A protein surface that mixes exposed hydrocarbon with charged side chains poses a double problem: a binder must displace water from the nonpolar groups while leaving the charges paired or solvated. The bacterial enzyme 3-hydroxydecanoyl-[acyl-carrier-protein] dehydratase presents such a site, with leucine, isoleucine and valine on its strands lying close to arginine and lysine. All structures and binding effects described here are computed rather than measured, and may be mistaken.

Target sequence: MFGPGNAQLPVSNMLMLDRITKITDDSGKYSKGEIIGELDINPDLWFFQCHFPGDPVMPGCLGLDAMWQMVGFFLAWIGNPGHGRALGVGEVKFTGQVLPSAKKITYRIDMRRVISRKLVLGVADGSVELDGREIYLAKNLQVGLFTSTDHF

Starting minibinder, 68 residues: MKVRKYYSPEYDMTYIFVYDPETGDARLFVKFEDDGFTVMEFLRFILKDPGVFDDEEKFRAFVEAVVQ

Predicted complex (target, then binder):
């Protein structure tokens, strides 16, 4: 379920995802759903200009945010209403860098737990890959959908 | 502090409601029973009827209205 008042991907500089290449509700590591997305990398991306002058590197937190965005997108895609909110993550490791010379990174989300009642909750594992290597790892990404975010 | 729990067999998980009578705040946590994983501070809110924590029937009706 998409549109105003529901979960959506961010726009402009906060959109860290160019395409979703796979989305399912029954595959992935836990057989609870899988999302694969891609971001094309080039030296002109905004964060390379400011993070940091003379030492451009993608902030790891933008990759983490993209993984939360994908979990929220999945919850809306299976039909749940409400606005998405990141609730937390259990573990995050950054073991490689995305430099301006990179061409493409791949996000992989494996849904671990999906609650689709009046309360909507997704728990997932995520990774970012560059050149076939896992460079970011996230365990237990937590996202909820809320129809009234004033109570949050 | 008052604590009430509600087990969901459908998801094999327990909703944990915590109420602070001094502030009127209530919090909801979710615990998955298969490995004990807990989502911390899943939802924070103000209870309209704090009596739901003192009456089993009211509590069950409240949980069904809010989470199910």
């Amino acid at each position: 379920m998409f549109g105003p008042g529901n979960a959506q991907l961010p726009v402009s500089n906060m959109l860290m995802l160019d395409r979703i290449t796979k989305i399912t509700d029954d595959s992935g590591k836990y057989s609870k759903g899988e999302i694969i997305g891609e971001l094309d990398i080039n030296p002109d991306l905004w964060f390379f200009q400011c993070h940091f002058p003379g030492d451009p590197v993608m902030p790891g937190c933008l990759g983490l945010d993209a993984m939360w965005q994908m979990v929220g997108f999945f919850l809306a895609w299976i039909g749940n209403p409400g606005h998405g909110r990141a609730l937390g993550v259990g573990e995050v490791k950054f073991t490689g860098q995305v430099l301006p010379s990179a061409k493409k990174i791949t996000y992989r989300i494996d849904m671990r737990r999906v609650i689709s009642r009046k309360l909507v909750l997704g728990v997932a594992d995520g990774s970012v890959e560059l050149d076939g290597r896992e460079i970011y790892l996230a365990k237990n990404l937590q996202v909820g959908l809320f129809t009234s975010t004033d109570h949050f | 502090m008052k604590v009430r729990k509600y087990y969901s067999p459908e998801y094999d998980m327990t909703y944990i409601f915590v109420y602070d009578p001094e502030t009127g705040d209530a919090r909801l946590f979710v615990k998955f029973e298969d490995d004990g994983f807990t989502v911390m501070e899943f939802l924070r809110f103000i209870l309209k009827d704090p009596g739901v924590f003192d009456d089993e029937e009211k509590f069950r009706a409240f949980v069904e209205a809010v989470v199910q």

In the starting model, binder strand residues M13, F32, F37, V39 and F42 lie against the target's strands, while the binder's E10, D34 and D35 reach from loops to target arginines. Each trial mutates the reference, meaning the best design so far, and is compared with it. Mutations carry forward only when a variant becomes the reference.

Trial 1 combines F32E and D35E. Binder F32 rests against target R113, I115 and L121, and binder D35 pairs with target R112 and R113. Predicted binding is greatly reduced, and the model cannot place the binder reliably. Since D35E preserves charge, the likelier cause is a carboxylate where a ring covered nonpolar side chains, although the two mutations are not separated.

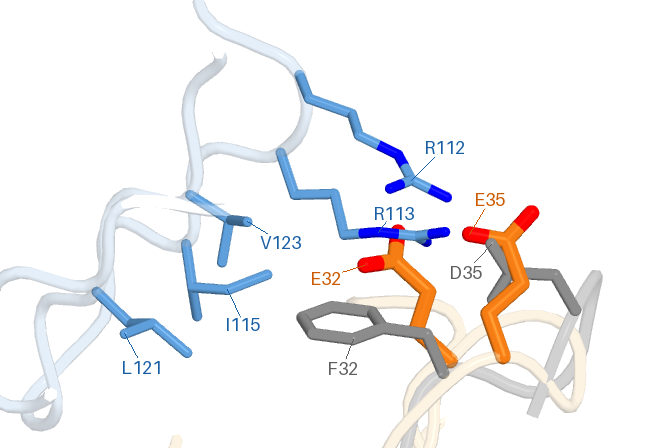
F32E and D35E near target R112, R113, I115 and L121, with old side chains gray, new ones orange and target residues blue. Dashes in these pictures mark polar contacts in a single prediction; only those that persist from model to model count as bonds in the text.

Trial 2 makes Y11L and F42Q. The loop tyrosine contacts target I115 and R117 and hydrogen-bonds to the S116 backbone; the phenylalanine meets target L87, L119 and L121. Predicted binding is essentially unchanged, so the reference stays. L11 retains only target R117 and Q42 has no stable partner, but binder V30 reaches target L121 and binder I46 forms a backbone hydrogen bond with target F152. These gains may offset the losses.

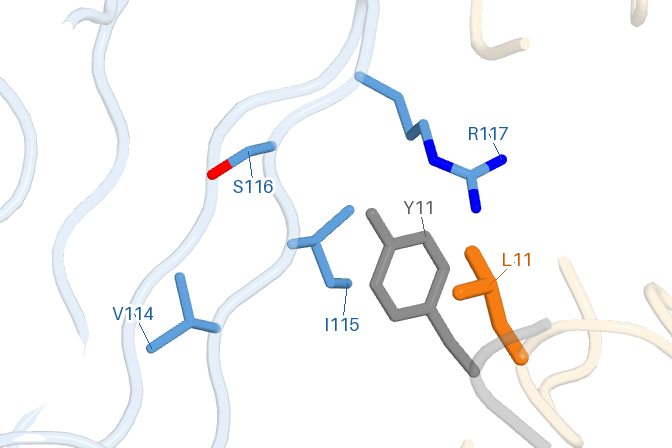
Y11L beside target I115, S116 and R117.

Trial 3 pairs Y11W, at the same tyrosine, with L43I, at a loop leucine touching target F146 and F152. The variant scores below the reference and has no dependable pose. Both side chains stay hydrophobic, so the difficulty may be shape, either the larger indole or branching nearer the backbone.

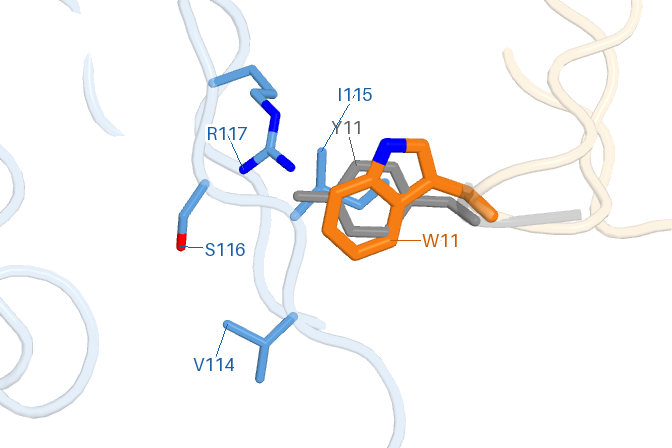
Y11W with target residues V114 through R117.

Trial 4 introduces F37G and V67A. On the binder's fourth strand, F37 covers target V123, N140 and Q142; on its second helix, V67 touches target L119. The calculation strongly disfavors the pair and yields no trustworthy complex. Both mutations remove nonpolar surface, and glycine may also loosen the strand.

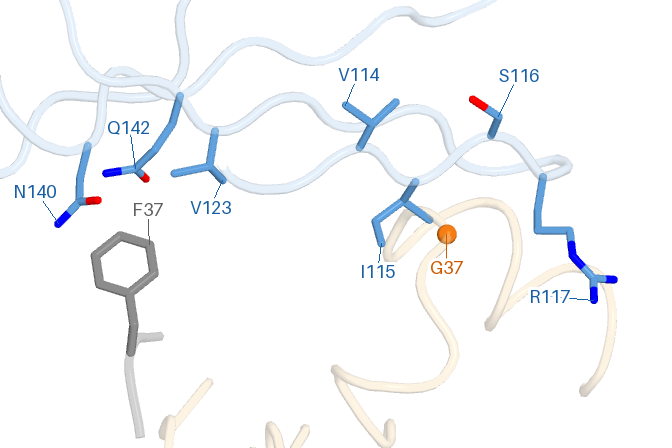
F37G with target residues including V123, N140 and Q142.

Trial 5 applies Y11W and F42W, enlarging the ring beside target I115 and R117 and the ring over target L87, L119 and L121. By the model, this variant is far less likely to bind. Its placement is uncertain, so crowding by the indoles is only a possible explanation.

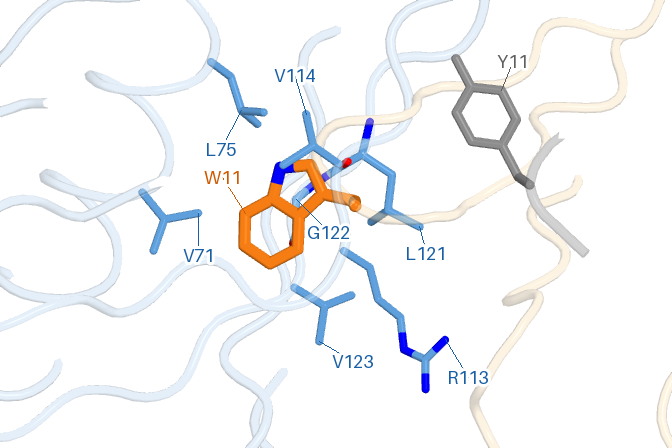
Y11W with target residues including R113, V114, L121 and V123.

Trial 6 tests F32D and F37L, replacing the rings that cover target R113, I115 and L121 and target V123, N140 and Q142, respectively. It scores far below the reference, and no clear binding mode emerges. Aspartate is costly to bury and leucine covers less than phenylalanine, so either could contribute.

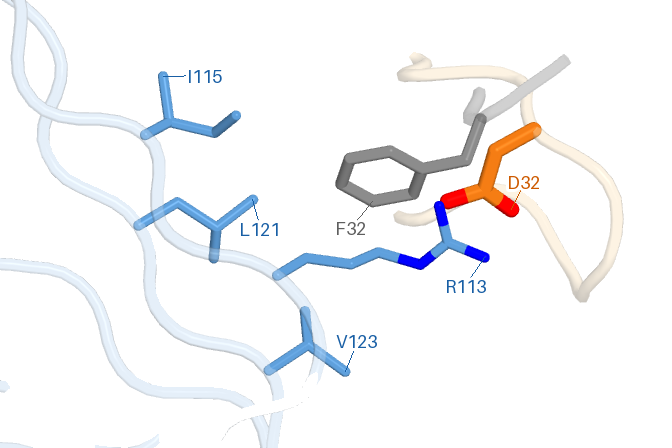
F32D near target R113, I115, L121 and V123.

Trial 7 makes E41I on the fourth strand and F45D in the following loop. Neither original residue has a lasting target contact. Predicted binding is greatly improved, and the variant becomes the reference. I41 now lies against target L87 and F146, while D45 finds no steady partner. Binder V30 and I46 gain target L121 and F146, respectively, as binder F32 loses target L121 and binder F42 loses target L119 and L121. Replacing a charge with hydrocarbon beside a nonpolar patch plausibly explains the gain, though F45D may share in it.

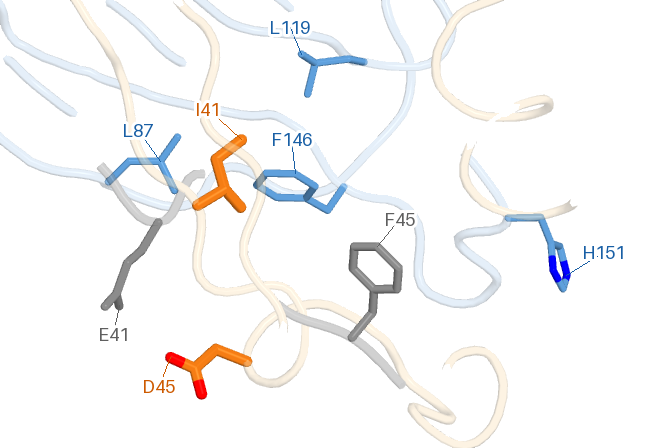
E41I and F45D with target L87, L119, F146 and H151.

Trial 8 combines Y11T and F32R. Both original rings touch target I115, the tyrosine also meeting target R117 and the phenylalanine target R113. The pair is predicted to impair binding severely, leaving the pose unresolved. Threonine has little of tyrosine's reach, and the new arginine may be repelled by target R113.

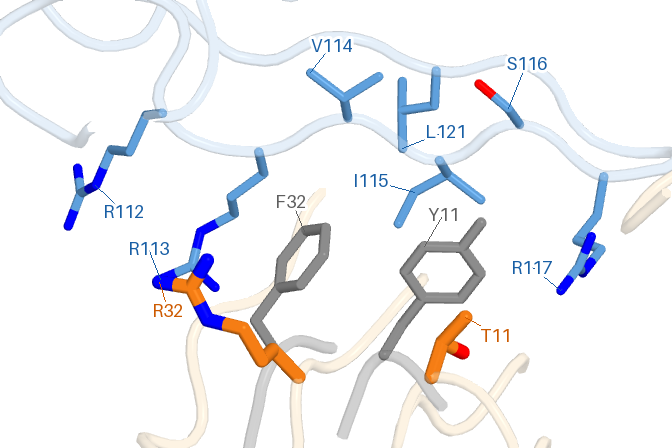
F32R and Y11T with target R113, I115, R117 and L121.

Trial 9 introduces Y11E and F37L, changing the tyrosine along target I115, S116 and R117 and the phenylalanine over target V123, N140 and Q142. Predicted binding is reduced. E11 forms a salt bridge with target R117 but gives up I115 and the S116 hydrogen bond, and L37 no longer reaches target Q142. An exposed ion pair, even with some repacking elsewhere, apparently does not repay the lost coverage.

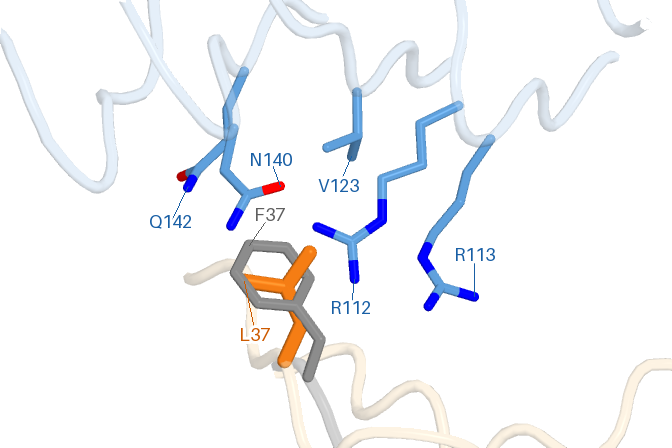
F37L near target V123, N140 and Q142.

Trial 10 makes A65Q and Q68S at the binder's C-terminal end. In the reference, the alanine only grazes target K118 and F152, and the glutamine target R117 and K118. The variant scores about level with the reference and is not kept. Q65 settles against target F152 while S68 remains marginal, suggesting that this added contact is worth little.

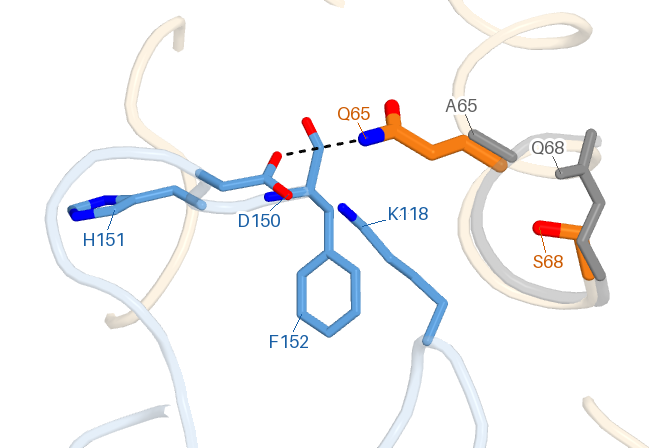
A65Q and Q68S with target K118, D150, H151 and F152.

Trial 11 pairs M13V with R44N. The methionine, on the second strand, touches target I115; the loop arginine has no consistent partner. The calculation favors the variant, which becomes the reference. V13 keeps target I115 and N44 remains unengaged. Binder F32 and V67 regain target L121 and L119, respectively, while binder I46 and F62 lose target F146 and F152. The contacts do not clearly explain the gain. Valine's preference for strands could help, as could less positive charge near a basic site.

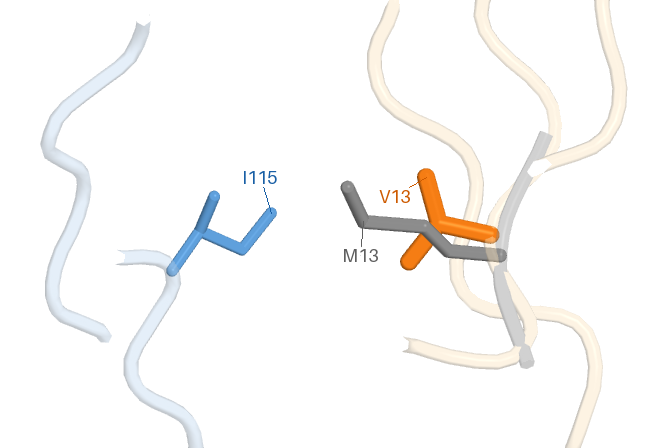
M13V beside target I115.

Trial 12 tests Y15D and F32D. Binder Y15, on the second strand, leans on target L119, and binder F32 on target R113, I115 and L121. Predicted binding is sharply reduced, with no reliable docking arrangement. Exchanging rings for carboxylates probably leaves the nonpolar patch without a suitable partner, consistent with the earlier charged substitutions at position 32.

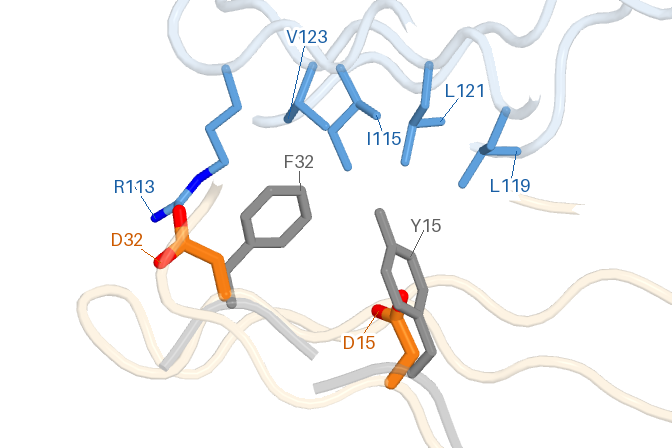
F32D and Y15D with target R113, I115, L119 and L121.

Trial 13 applies D34M and D35W to the loop aspartates that both pair with target R113. The variant scores far below the reference, and the model settles on no convincing pose. Neither replacement can balance the arginine's charge, so lost salt bridges are a likely cause. The bulkier residues might also distort the turn.

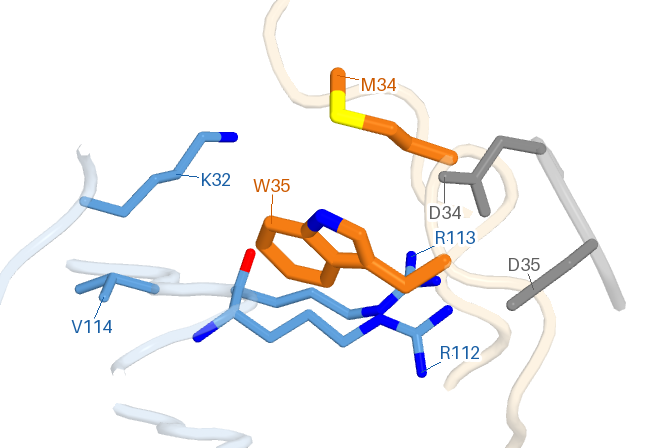
D34M and D35W with target K32, R112, R113 and V114.

Trial 14 makes V39L and F42Q on the fourth strand. The valine contacts target L121 and Q142, while the phenylalanine by now has no steady contact. By the model, the variant is less likely to bind. L39 keeps the same partners and Q42 has none, but binder I41 moves from target L87 to L119 and L121, and binder F32 loses target L121. Because F42Q appeared in a neutral pair earlier, the longer leucine disturbing its neighbors is the more plausible cause.

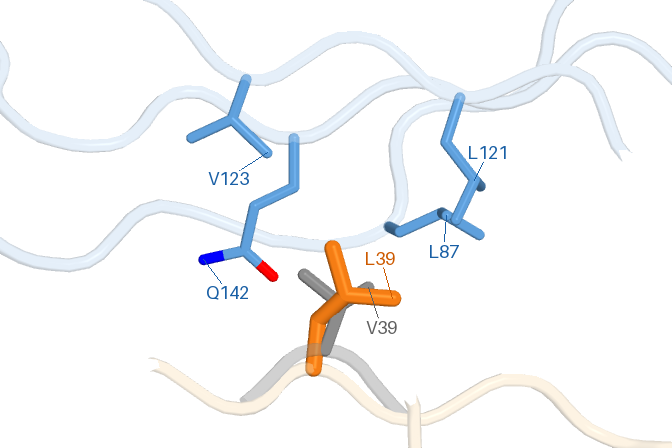
V39L among target L87, L121, V123 and Q142.

Trial 15 combines V13Y and F37N. The valine meets target I115, and the phenylalanine spans target V123, N140 and Q142. The pair is heavily disfavored by the calculation. Y13 adds contact with target R113, but N37 merely brushes target N140. The binder shifts, breaking its E10 salt bridge to target R117 and pulling its Y11 away from target I115 and S116. Extra bulk at one position and lost coverage at the other may together unseat the sheet.

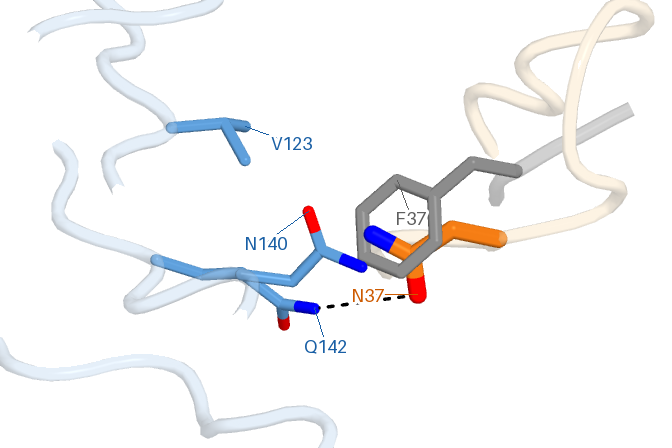
F37N with target V123, N140 and Q142.

Trial 16 introduces D45T and A65W. The aspartate makes only glancing contact with target D150, as does the alanine with target K118. The pair is predicted to improve binding and is carried into a new reference. W65 lies against target K118 and F152, while T45 has no stable contact. Binder I46, L47 and F62 gain target F146, T149 and F152, respectively, though binder V67 loses target L119. The broad indole may fill space that glutamine could not, and removing an acid near target D150 may also help.

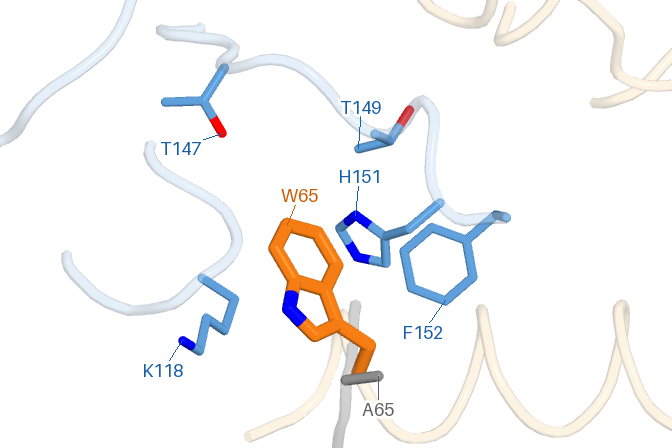
A65W with target K118, T149, H151 and F152.

Trial 17 makes I41F and V66I. Binder I41 sits against target L87 and F146, and binder V66 lightly touches target K118 and L119. Predicted binding is reduced. F41 keeps its predecessor's partners and adds target L119 and L121, while I66 meets target L119 through both packing and a backbone hydrogen bond. Binder F32, however, loses target V123. The mostly richer contacts do not account for the result; the larger side chains may strain the fit.

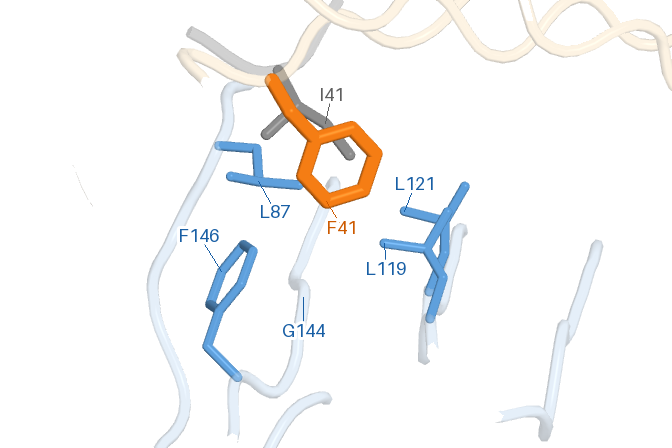
I41F among target L87, L119, L121 and F146.

The best design overall is the variant from trial 16. It differs from the start by M13V, E41I, R44N, F45T and A65W, scores far above it in predicted binding, and has a confidently modelled interface.

Final sequence: MKVRKYYSPEYDVTYIFVYDPETGDARLFVKFEDDGFTVMIFLNTILKDPGVFDDEEKFRAFVEWVVQ

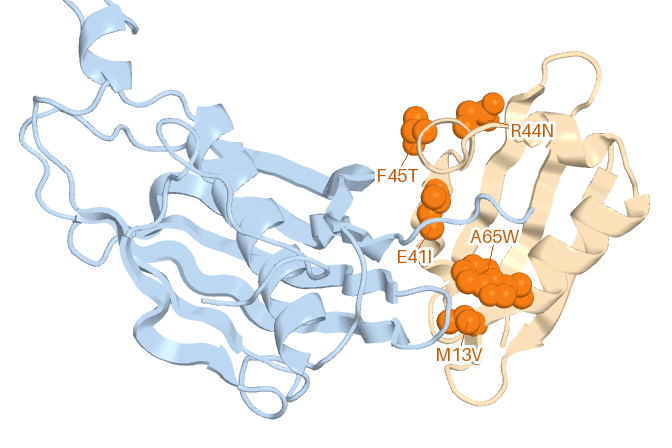
The whole final complex, with the target pale blue, the binder pale orange and side chains that differ from the start as orange spheres.

For this target, the predictions favor a binder sheet with a closely fitted nonpolar face. Aromatic rings at binder positions 32 and 37 cover target I115, L121, V123 and their neighbors. Compact, branched side chains suit positions 13, 39 and 41, with isoleucine at 41 meeting target L87 and F146. Binder Y15 and V30 extend this face over target L119 and L121. At the rim, the favored design keeps acids at positions 34 and 35 for target R113 and at 10 for target R117, with tyrosine at 11, where leucine also appears tolerable. A large aromatic residue at 65, together with binder I46, L47 and F62, covers the target's C-terminal stretch.

The predictions disfavor variants that put a charge at binder position 32, shrink 37, make 34 and 35 hydrophobic, or enlarge Y11, V39 or I41. Because every mutation is tested with a partner, these preferences are inferences from pairs. Taken together, they favor hydrocarbon of matching size over the target's nonpolar strands and complementary charge around the edge.